The target was ribose 5-phosphate isomerase B from Acidobacteriota, possibly a single domain of it.

Target sequence: MADEQTRDRVRALVREVLDNALPAAEEEAGTASPSTSARPASAVPTRFINTAPEQHASPEPPFARDESSKLIITEDDVRGLARGARLRINEGARLTPLAADIVREQGIELVRRASRRGSRASKLVAVGADHGGYKMKEELKTFLAELGHHAHDFGTNSEDAVDYPDFAHAVARAVADGEAEVGIIIDGAGVGSAMTANKVPGVRAAACYTVAVAQNSREHNDANVLTLGSKTINTEQMREIVRAWLNTEISEDRHRKRVAKIVAVERQYSC

Starting nanobody, numbered sequentially along the chain: DVQLQASGGGSVQAGGSLRLSCVASQNIDDAIALGWYRQVPGSQRERVALIVYSSKNYAGSVEGRFTISRDNAKNSIYLQMNNLKPEDSAVYYCRAYLRGEYWGQGTQVTVSS

Predicted complex (target, then binder):
């Protein structure tokens, strides 16, 4: 009796993703145009609360859901919202990758409580490494601080042998849970860590050995986890790659459409 | 919200042993990381031992003497401390990283010469 509804939901989501791939929802869909007809009132003595003349435009439509008490918005928080729904969130709230995908696909409008401030945001970066990447991870933490970012270090704590999948998993999980904005994992080659991280829903991990590949992974693939090989790059290369990776973002709709296909593949095999 | 209750501290002579316990108010099976930290007054908190999924790792100063473990059925994290030294004296805090970072209230360990 399992999951016939789950399969139907997956099919519906795939259709929605394909229908929405062209416009690629922006997280700044702040142009909500409520179609409510506002009644212009000249004066209502007992209700001056809503009668300010400079607000003769239609009243703001009601929020479909209010999650403003949370700092992390998950896919469960956005599940079941209609296309174009308005969701109220805390000004400092961060979305998990899966929640962000749903919001974009369904055109959900995020309404933040406090005033918006435009500034280069410091990133919270989850970092992890096995023993082969330990020294480079410690150099990475110093470099992230120089760039104005904050690191959450999941280990390892020494060069004593450990299993890289555990640390890749921890970093990927922190990103998927919205506790960190992006993740960086270092092992000897970086390949197995990328494979591991990519098993976590919402994660797009890329192993990058050059600046060009790192930029591509962000601009074209919207990667949220970077993996590095300590036996294939040196500290100066690591710094160049990390700087480029953190400073590059996806910007073109054609790339967003292809990322939506990556997301659709992931959803097809998620239970 | 997860609450962590640390216990098992106390006074012991150098060379002795103690076992610290930390009970979580929720299931910890899905924790990303579980750990023990310590702090001497006036110093920053130091990571002592960490479980990251199935991998355990330790600060060099306690390697071979301390063992971290967990019992998921009891929602508990343990630190077995053997061959204790006076420099191990500190307040010991447990930590759980689940969907968020949570800390226990601390338990005092005092090792006398």
């Amino acid at each position: 009796m399992a999951d016939e509804q789950t399969r139907d939901r997956v099919r519906a989501l795939v259709r929605e993703v394909l229908d929405n791939a062209l416009p690629a929802a922006e997280e700044e869909a702040g142009t909500a145009s409520p179609s409510t007809s506002a009644r212009p009132a000249s004066a209502v003595p007992t209700r001056f609360i809503n009668t300010a003349p400079e607000q003769h435009a239609s009243p703001e439509p009601p929020f479909a859901r209010d999650e403003s008490s949370k700092l992390i918005i998950t896919e469960d928080d956005v599940r079941g919202l209609a296309r174009g729904a308005r969701l109220r969130i805390n000004e400092g709230a961060r979305l998990t990758p899966l929640a962000a995908d749903i919001v974009r696909e369904q055109g959900i409008e995020l309404v933040r409580r406090a005033s918006r401030r435009g500034s280069r945001a410091s990133k919270l970066v989850a970092v992890g490494a096995d023993h082969g990447g330990y020294k480079m991870k410690e150099e990475l933490k110093t470099f992230l601080a120089e760039l104005g970012h904050h690191a959450h270090d999941f280990g390892t704590n020494s060069e004593d042998a450990v299993d890289y999948p555990d640390f890749a998993h921890a970093v990927a999980r922190a990103v998927a849970d919205g506790e960190a904005e992006v993740g960086i994992i270092i092992d000897g080659a970086g390949v197995g860590s990328a494979m591991t991280a990519n098993k976590v829903p919402g994660v797009r991990a890329a192993a990058c050995y050059t600046v060009a590949v790192a930029q591509n992974s962000r601009e074209h693939n919207d990667a949220n986890v970077l993996t590095l090989g300590s036996k294939t790059i040196n500290t100066e290369q690591m710094r160049e790659i990390v700087r480029a990776w953190l400073n590059t973002e996806i910007s073109e709709d054609r790339h967003r459409k292809r990322v939506a296909k990556i997301v659709a593949v992931e959803r097809q095999y998620s239970c | 919200d997860v609450q962590l209750q640390a216990s098992g501290g106390g006074s012991v002579q150098a060379g002795g042993s103690l076992r610290l316990s930390c009970v979580a108010s929720q299931n910890i099976d899905d924790a990303i990381a579980l750990g023990w930290y310590r702090q001497v007054p006036g110093s920053q908190r130091e990571r002592v031992a960490l479980i990251v999924y199935s991998s355990k790792n330790y600060a060099g100063s306690v390697e071979g003497r301390f063992t971290i473990s967990r019992d998921n059925a009891k929602n508990s994290i343990y630190l077995q401390m053997n061959n204790l030294k006076p420099e191990d004296s500190a307040v010991y805090y447990c930590r759980a990283y689940l969907r968020g970072e949570y800390w226990g209230q601390g338990t005092q360990v005092t090792v006398s010469s």

All structures and outcomes here were computed, and none was confirmed by experiment.

## Candidate 1: N57H

The binder's Asn57, in CDR2, lay against the target's Asn157 and hydrogen-bonded to it. With the N57H replacement, we'd expect binding to be far weaker than the starting design's. No reliable pose emerged, so there were no new contacts to inspect. The bulkier, rigid imidazole may not have fitted beside this target loop. The starting design remained the incumbent.

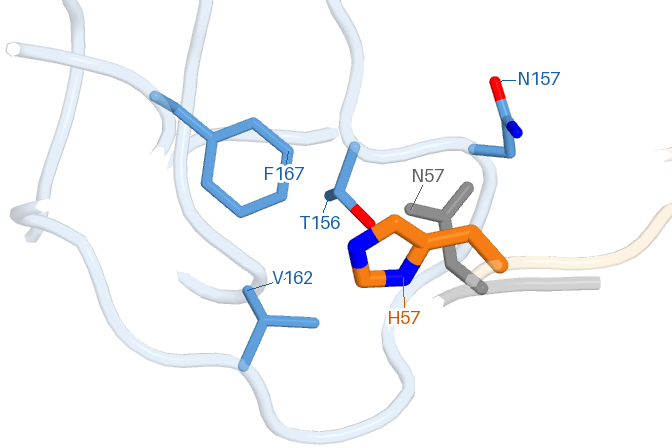
N57H beside the target's Thr156, Asn157, Val162 and Phe167, with the old side chain gray, the new one orange and target residues blue. Here and below, any dashes link polar atoms that lie close in one sampled model; the text counts only contacts that most of the models share.

## Candidate 2: Y58T

The binder's Tyr58, next along CDR2, only grazed the target's Asn157. The predicted effect of Y58T on binding was favorable. Thr58 brushed the target's Asn157 and Ser158, contacts too faint to explain the gain. Y58T was carried forward into the new incumbent.

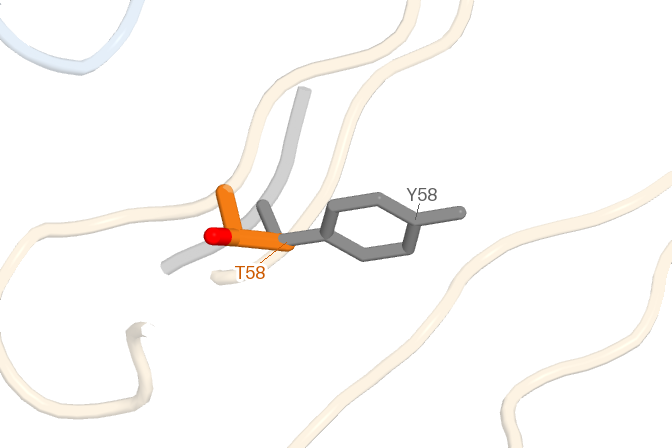
Y58T, with no target residue near enough to be drawn.

## Candidate 3: S54R

The binder's Ser54, in CDR2, hydrogen-bonded to the target's Asp166. The prediction placed S54R below the incumbent. Arg54 made only glancing contact with Asp166 and formed no salt bridge, despite the complementary charge. The long side chain apparently offered nothing useful in this setting, and the incumbent kept serine.

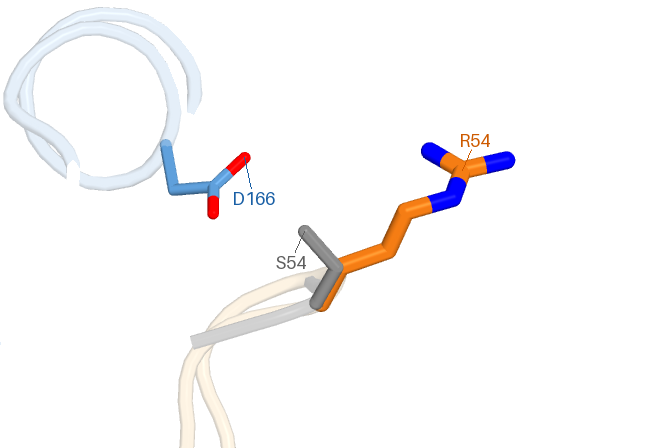
S54R next to the target's Asp166.

## Candidate 4: N57A

In the incumbent, the binder's Asn57 rested on the target's Thr156 and Asn157, hydrogen-bonding to both the backbone and the side chain of the latter. N57A appeared beneficial to predicted binding. Ala57 gave up those bonds and touched the two residues only lightly. Set beside the histidine result, this suggested that room mattered more here than hydrogen bonding, with a methyl group perhaps letting neighboring residues settle against the loop. The incumbent now carried Y58T and N57A.

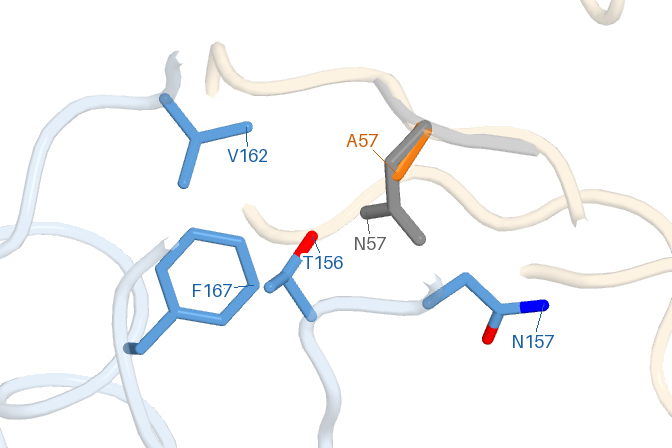
N57A with the target's Thr156, Asn157, Val162 and Phe167.

## Candidate 5: S55H and T58N

This candidate paired two CDR2 replacements, S55H and T58N. The binder's Ser55 hydrogen-bonded to the target's Asp166 through backbone and side chain and sat against Asp166 and Phe167, while Thr58 skimmed the target's Asn157 and Ser158. Modelled engagement of the target waned sharply, and the pair was dropped. The complex could not be placed with confidence. Histidine could have crowded a site suited to a small hydroxyl, but the two replacements were not tested separately.

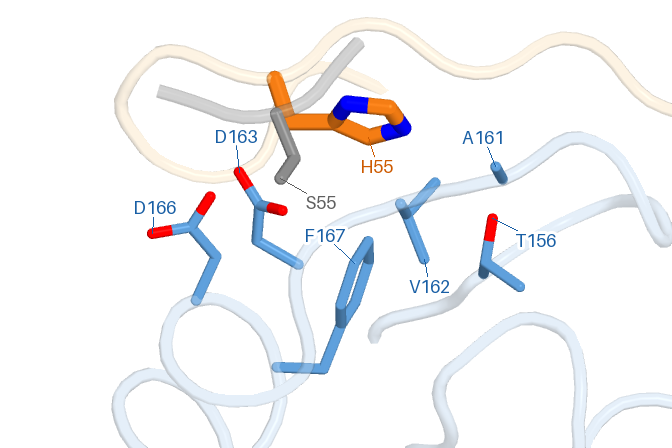
S55H among the target's Thr156, Ala161, Val162, Asp163, Asp166 and Phe167.

## Candidate 6: Y97L

The binder's Tyr97, in CDR3, hydrogen-bonded to the target's His152 and packed against Phe154 and Glu179. The Y97L variant's predicted affinity decreased. Leu97 retained only the Phe154 contact, and the pose shifted. Leucine, though hydrophobic, probably lacked the reach and flat face to span all three residues. The incumbent was unchanged.

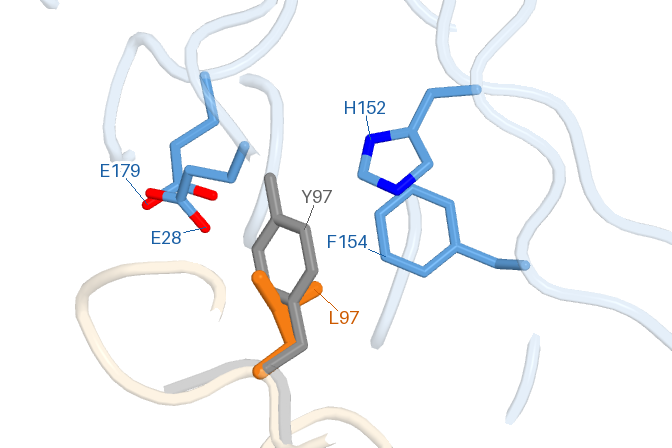
Y97L near the target's Glu28, His152, Phe154 and Glu179, with the old binder superimposed on the new pose.

## Candidate 7: S54D

The binder's Ser54 still held its hydrogen bond to the target's Asp166. For S54D, we'd expect binding on par with the incumbent's. Asp54 lost that bond and put a negative charge near Asp166. Elsewhere, the binder's Arg95 gained a hydrogen bond to the target's His152, and its Gly100 lost a backbone bond to the target's Glu179.

These changes may have balanced out. The serine's bond thus looked dispensable, and its loss alone was unlikely to explain the earlier arginine result. S54D was not adopted.

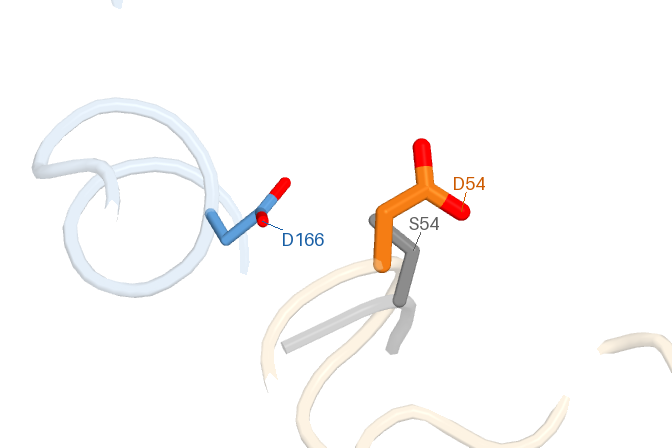
S54D next to the target's Asp166.

## Candidate 8: L50R and Y53F

L50R and Y53F both fell in CDR2. The binder's Leu50 leaned on the target's Asn157, while Tyr53 lay across the target's helical residues Asp166, His169 and Ala170 and hydrogen-bonded to Arg173. The computed effect of the pair was strongly unfavorable, and the incumbent stood. No dependable pose was found. Arginine brought length and charge to a packing position, and phenylalanine removed the tyrosine hydroxyl; either or both could have been responsible.

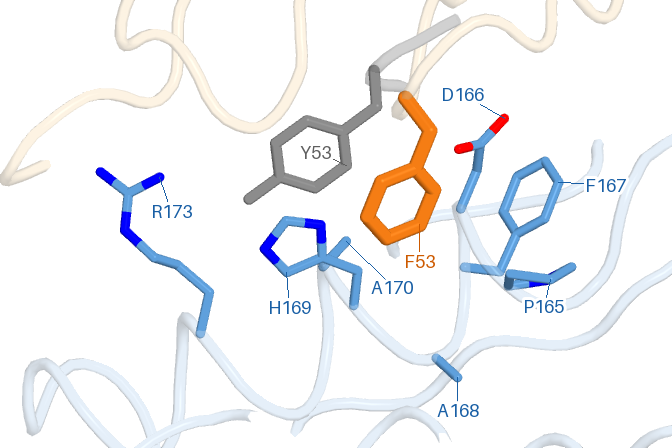
Y53F, overlaid on the earlier design's pose, with the target's Pro165 through Ala170 and Arg173.

## Candidate 9: T58G and R99V

T58G altered CDR2 and R99V altered CDR3. The binder's Thr58 lightly touched the target's Asn157 and Ser158, and Arg99 just reached the target's Glu179. The prediction put this candidate far below the incumbent, so neither replacement was kept. Its pose was uncertain, and the loss of such slight contacts did not explain the result. Glycine may have loosened CDR2, or the arginine's charge may have mattered near the target's acidic residues, since it had formed a salt bridge with Asp177 in the starting design.

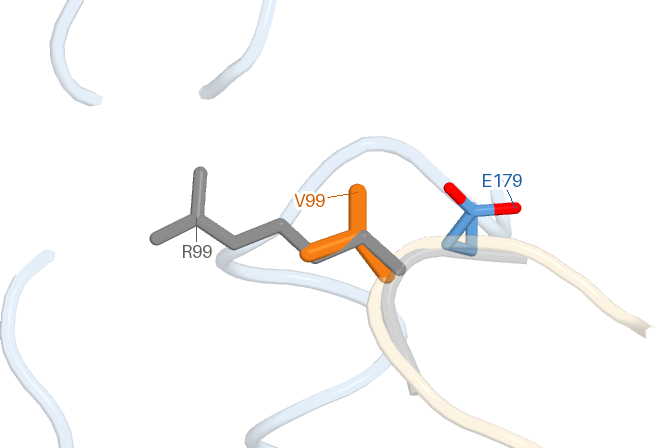
R99V near the target's Glu179, with the variant overlaid on the earlier design's pose.

## Candidate 10: S54R and Y97F

Here S54R was combined with Y97F. The binder's Ser54 hydrogen-bonded to the target's Asp166, while Tyr97 bonded to the target's His152 and rested on Phe154 and Glu179. Together, the replacements appeared beneficial to modelled binding.

Arg54 again only grazed Asp166. Phe97 packed against His152, Phe154 and Glu179, and the binder's Ala33 gained contact with Phe154. An aromatic ring without the hydroxyl may have seated better on this patch. However, Y97F was never tested alone, and the earlier S54R setback came before N57A was present, so the credit could not be divided. Both joined Y58T and N57A in the incumbent.

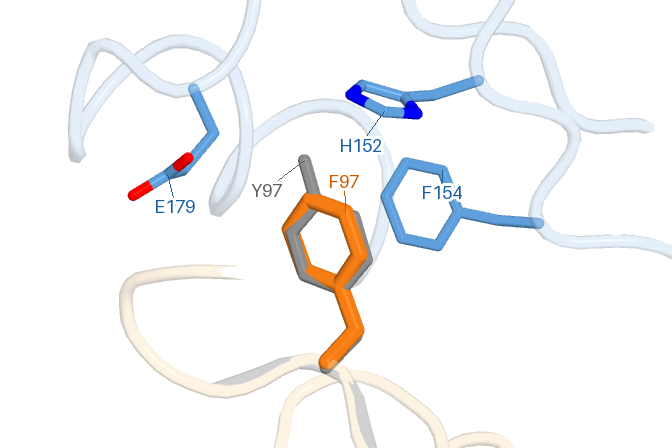
Y97F with the target's His152, Phe154 and Glu179, the old binder superimposed on the new pose.

## Candidate 11: Y53G and F97Y

This candidate combined Y53G with the reversion F97Y. The binder's Tyr53 covered the target's Asp166, His169 and Ala170 and hydrogen-bonded to Arg173, while Phe97 lay on the target's His152, Phe154 and Glu179. Predicted engagement of the target waned. The pose moved, Gly53 kept only a trace of contact with Asp166, and Tyr97 packed against Phe154 alone. Stripping the ring from the target's helix was a plausible cause, although the reversion could have contributed. The incumbent was retained.

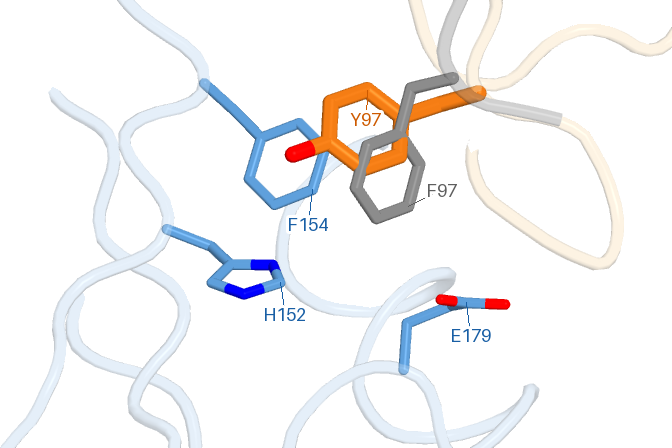
F97Y with the target's His152, Phe154 and Glu179.

## Candidate 12: I32W and L50K

I32W lay in CDR1 and L50K in CDR2. The binder's Ile32 nestled among the target's Phe154, Ala170, Arg173 and Ala174, and Leu50 contacted the target's Asn157. The variant's computed affinity decreased steeply, and it was set aside. No credible pose resulted. Tryptophan may have overfilled the hydrophobic site between the target's helix and Phe154. This was also the second such outcome with a long, positive side chain at position 50, though each had a companion replacement.

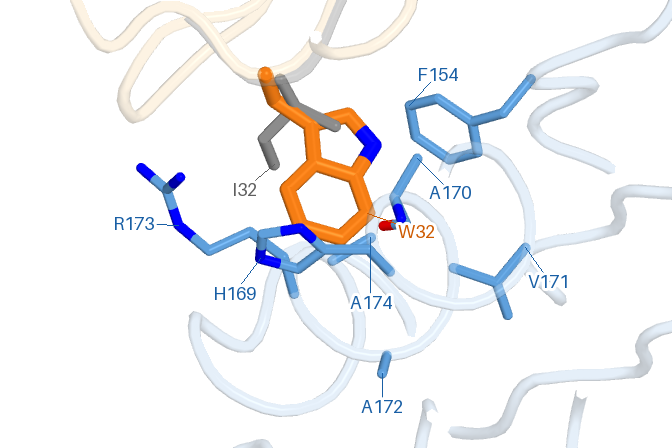
I32W, overlaid on the earlier design's pose, with the target's Phe154 and His169 through Ala174.

## Candidate 13: V52P and R99L

V52P changed CDR2 and R99L changed CDR3. The binder's Val52 sat against the target's Asp166 and Phe167, while Arg99 skimmed the target's Glu179. We'd expect this variant to bind far more weakly than the incumbent, which stayed in place. The prediction did not settle on a trustworthy pose. Proline could have distorted the backbone that presented the binder's Tyr53 and Ser55. Position 99 had also lost its charge again, and the two effects could not be separated.

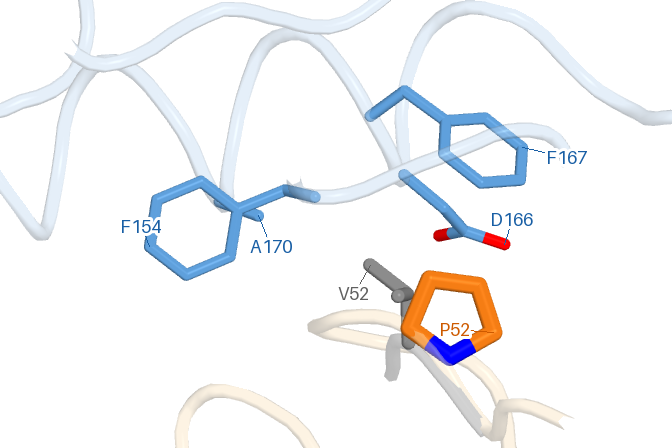
V52P, overlaid on the earlier design's pose, with the target's Phe154, Asp166, Phe167 and Ala170.

## Candidate 14: A57V

The binder's Ala57 made light contact with the target's Thr156 and Asn157. The predicted effect of A57V was unfavorable. Val57 packed against Asn157, but the binder's Arg47 lost its backbone hydrogen bond and packing there, and Leu50 lost its packing too. The branched side chain seemed to gain its own contact at its neighbors' expense, consistent with the preference for alanine over asparagine and histidine. Alanine was kept.

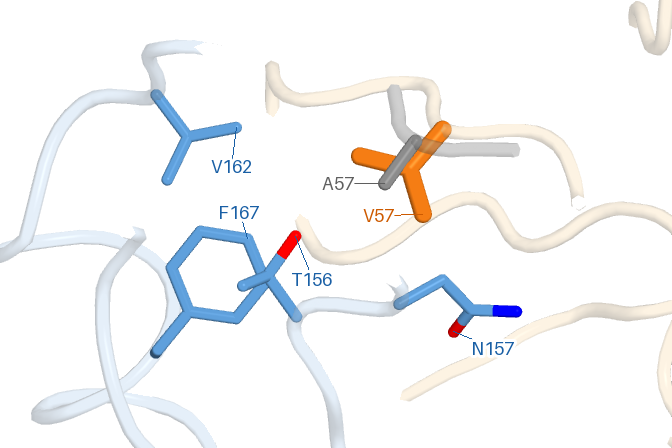
A57V with the target's Thr156, Asn157, Val162 and Phe167.

## Candidate 15: I32V and A59D

This candidate paired I32V in CDR1 with A59D in CDR2. The binder's Ile32 contacted the target's Phe154, Ala170, Arg173 and Ala174, while Ala59 brushed the target's Asn157. The prediction ranked the pair far below the incumbent, and it was not carried forward.

Val32 no longer reached Ala174, and Asp59 still only brushed Asn157. The binder's Arg95 gained a hydrogen bond to His152, but Ala33 lost contact with Phe154, Arg47 lost its backbone bond to Asn157, and Leu50 came away from that residue. An underfilled hydrophobic site, an added negative charge near an acidic surface, or both may have loosened the interface.

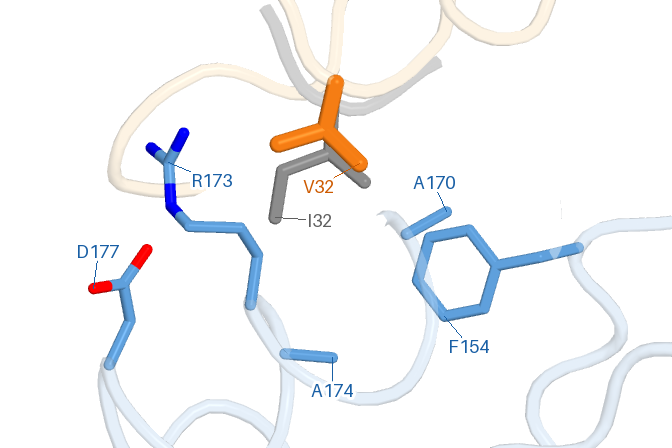
I32V with the target's Phe154, Ala170, Arg173, Ala174 and Asp177.

## What the predictions favored

The best design was candidate 10, carrying S54R, N57A, Y58T and Y97F. It had a confidently modelled interface and was predicted to bind far better than the starting nanobody.

Final sequence: DVQLQASGGGSVQAGGSLRLSCVASQNIDDAIALGWYRQVPGSQRERVALIVYRSKATAGSVEGRFTISRDNAKNSIYLQMNNLKPEDSAVYYCRAFLRGEYWGQGTQVTVSS

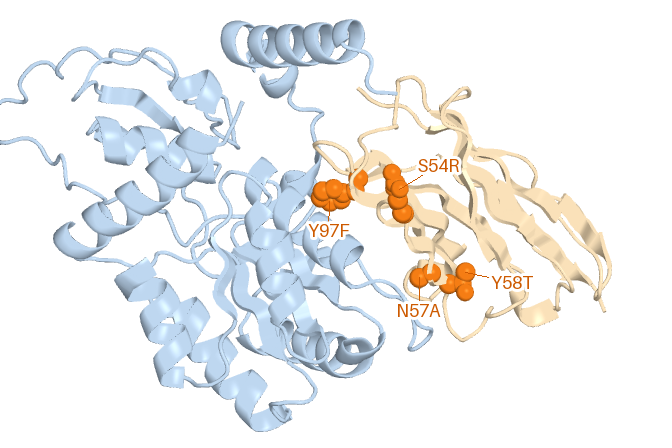
The final complex, with the target pale blue, the binder pale orange and side chains that differ from the start as orange spheres.

The predictions favored hydrophobic cover around the target's Phe154, supplied by the binder's Ile32, Ala33 and Phe97. An aromatic ring at position 97 did better than leucine. Isoleucine seemed the best size at 32, although its alternatives were tested only in pairs.

Along the target's helix, the binder's Val52, Tyr53 and Ser55 provided a compact hydrophobe, a hydrogen-bonding ring and a small hydroxyl. Its Asp30 formed a salt bridge with the target's Arg173, while framework Arg47 bridged to the target's Asp153 and bonded to Asn157. Neither of these charged positions was varied.

Beside the target's Asn157, the clearest preference was for alanine at binder position 57, apparently leaving room for Arg47 and Leu50, with histidine and valine to be avoided. Threonine was preferred to tyrosine at 58, and position 54 showed no consistent need for either charge. On weaker evidence from paired replacements, the predictions also argued against positive charge at 50, proline at 52, loss of tyrosine at 53, bulk at 55, aspartate at 59 and a hydrophobic replacement for Arg99.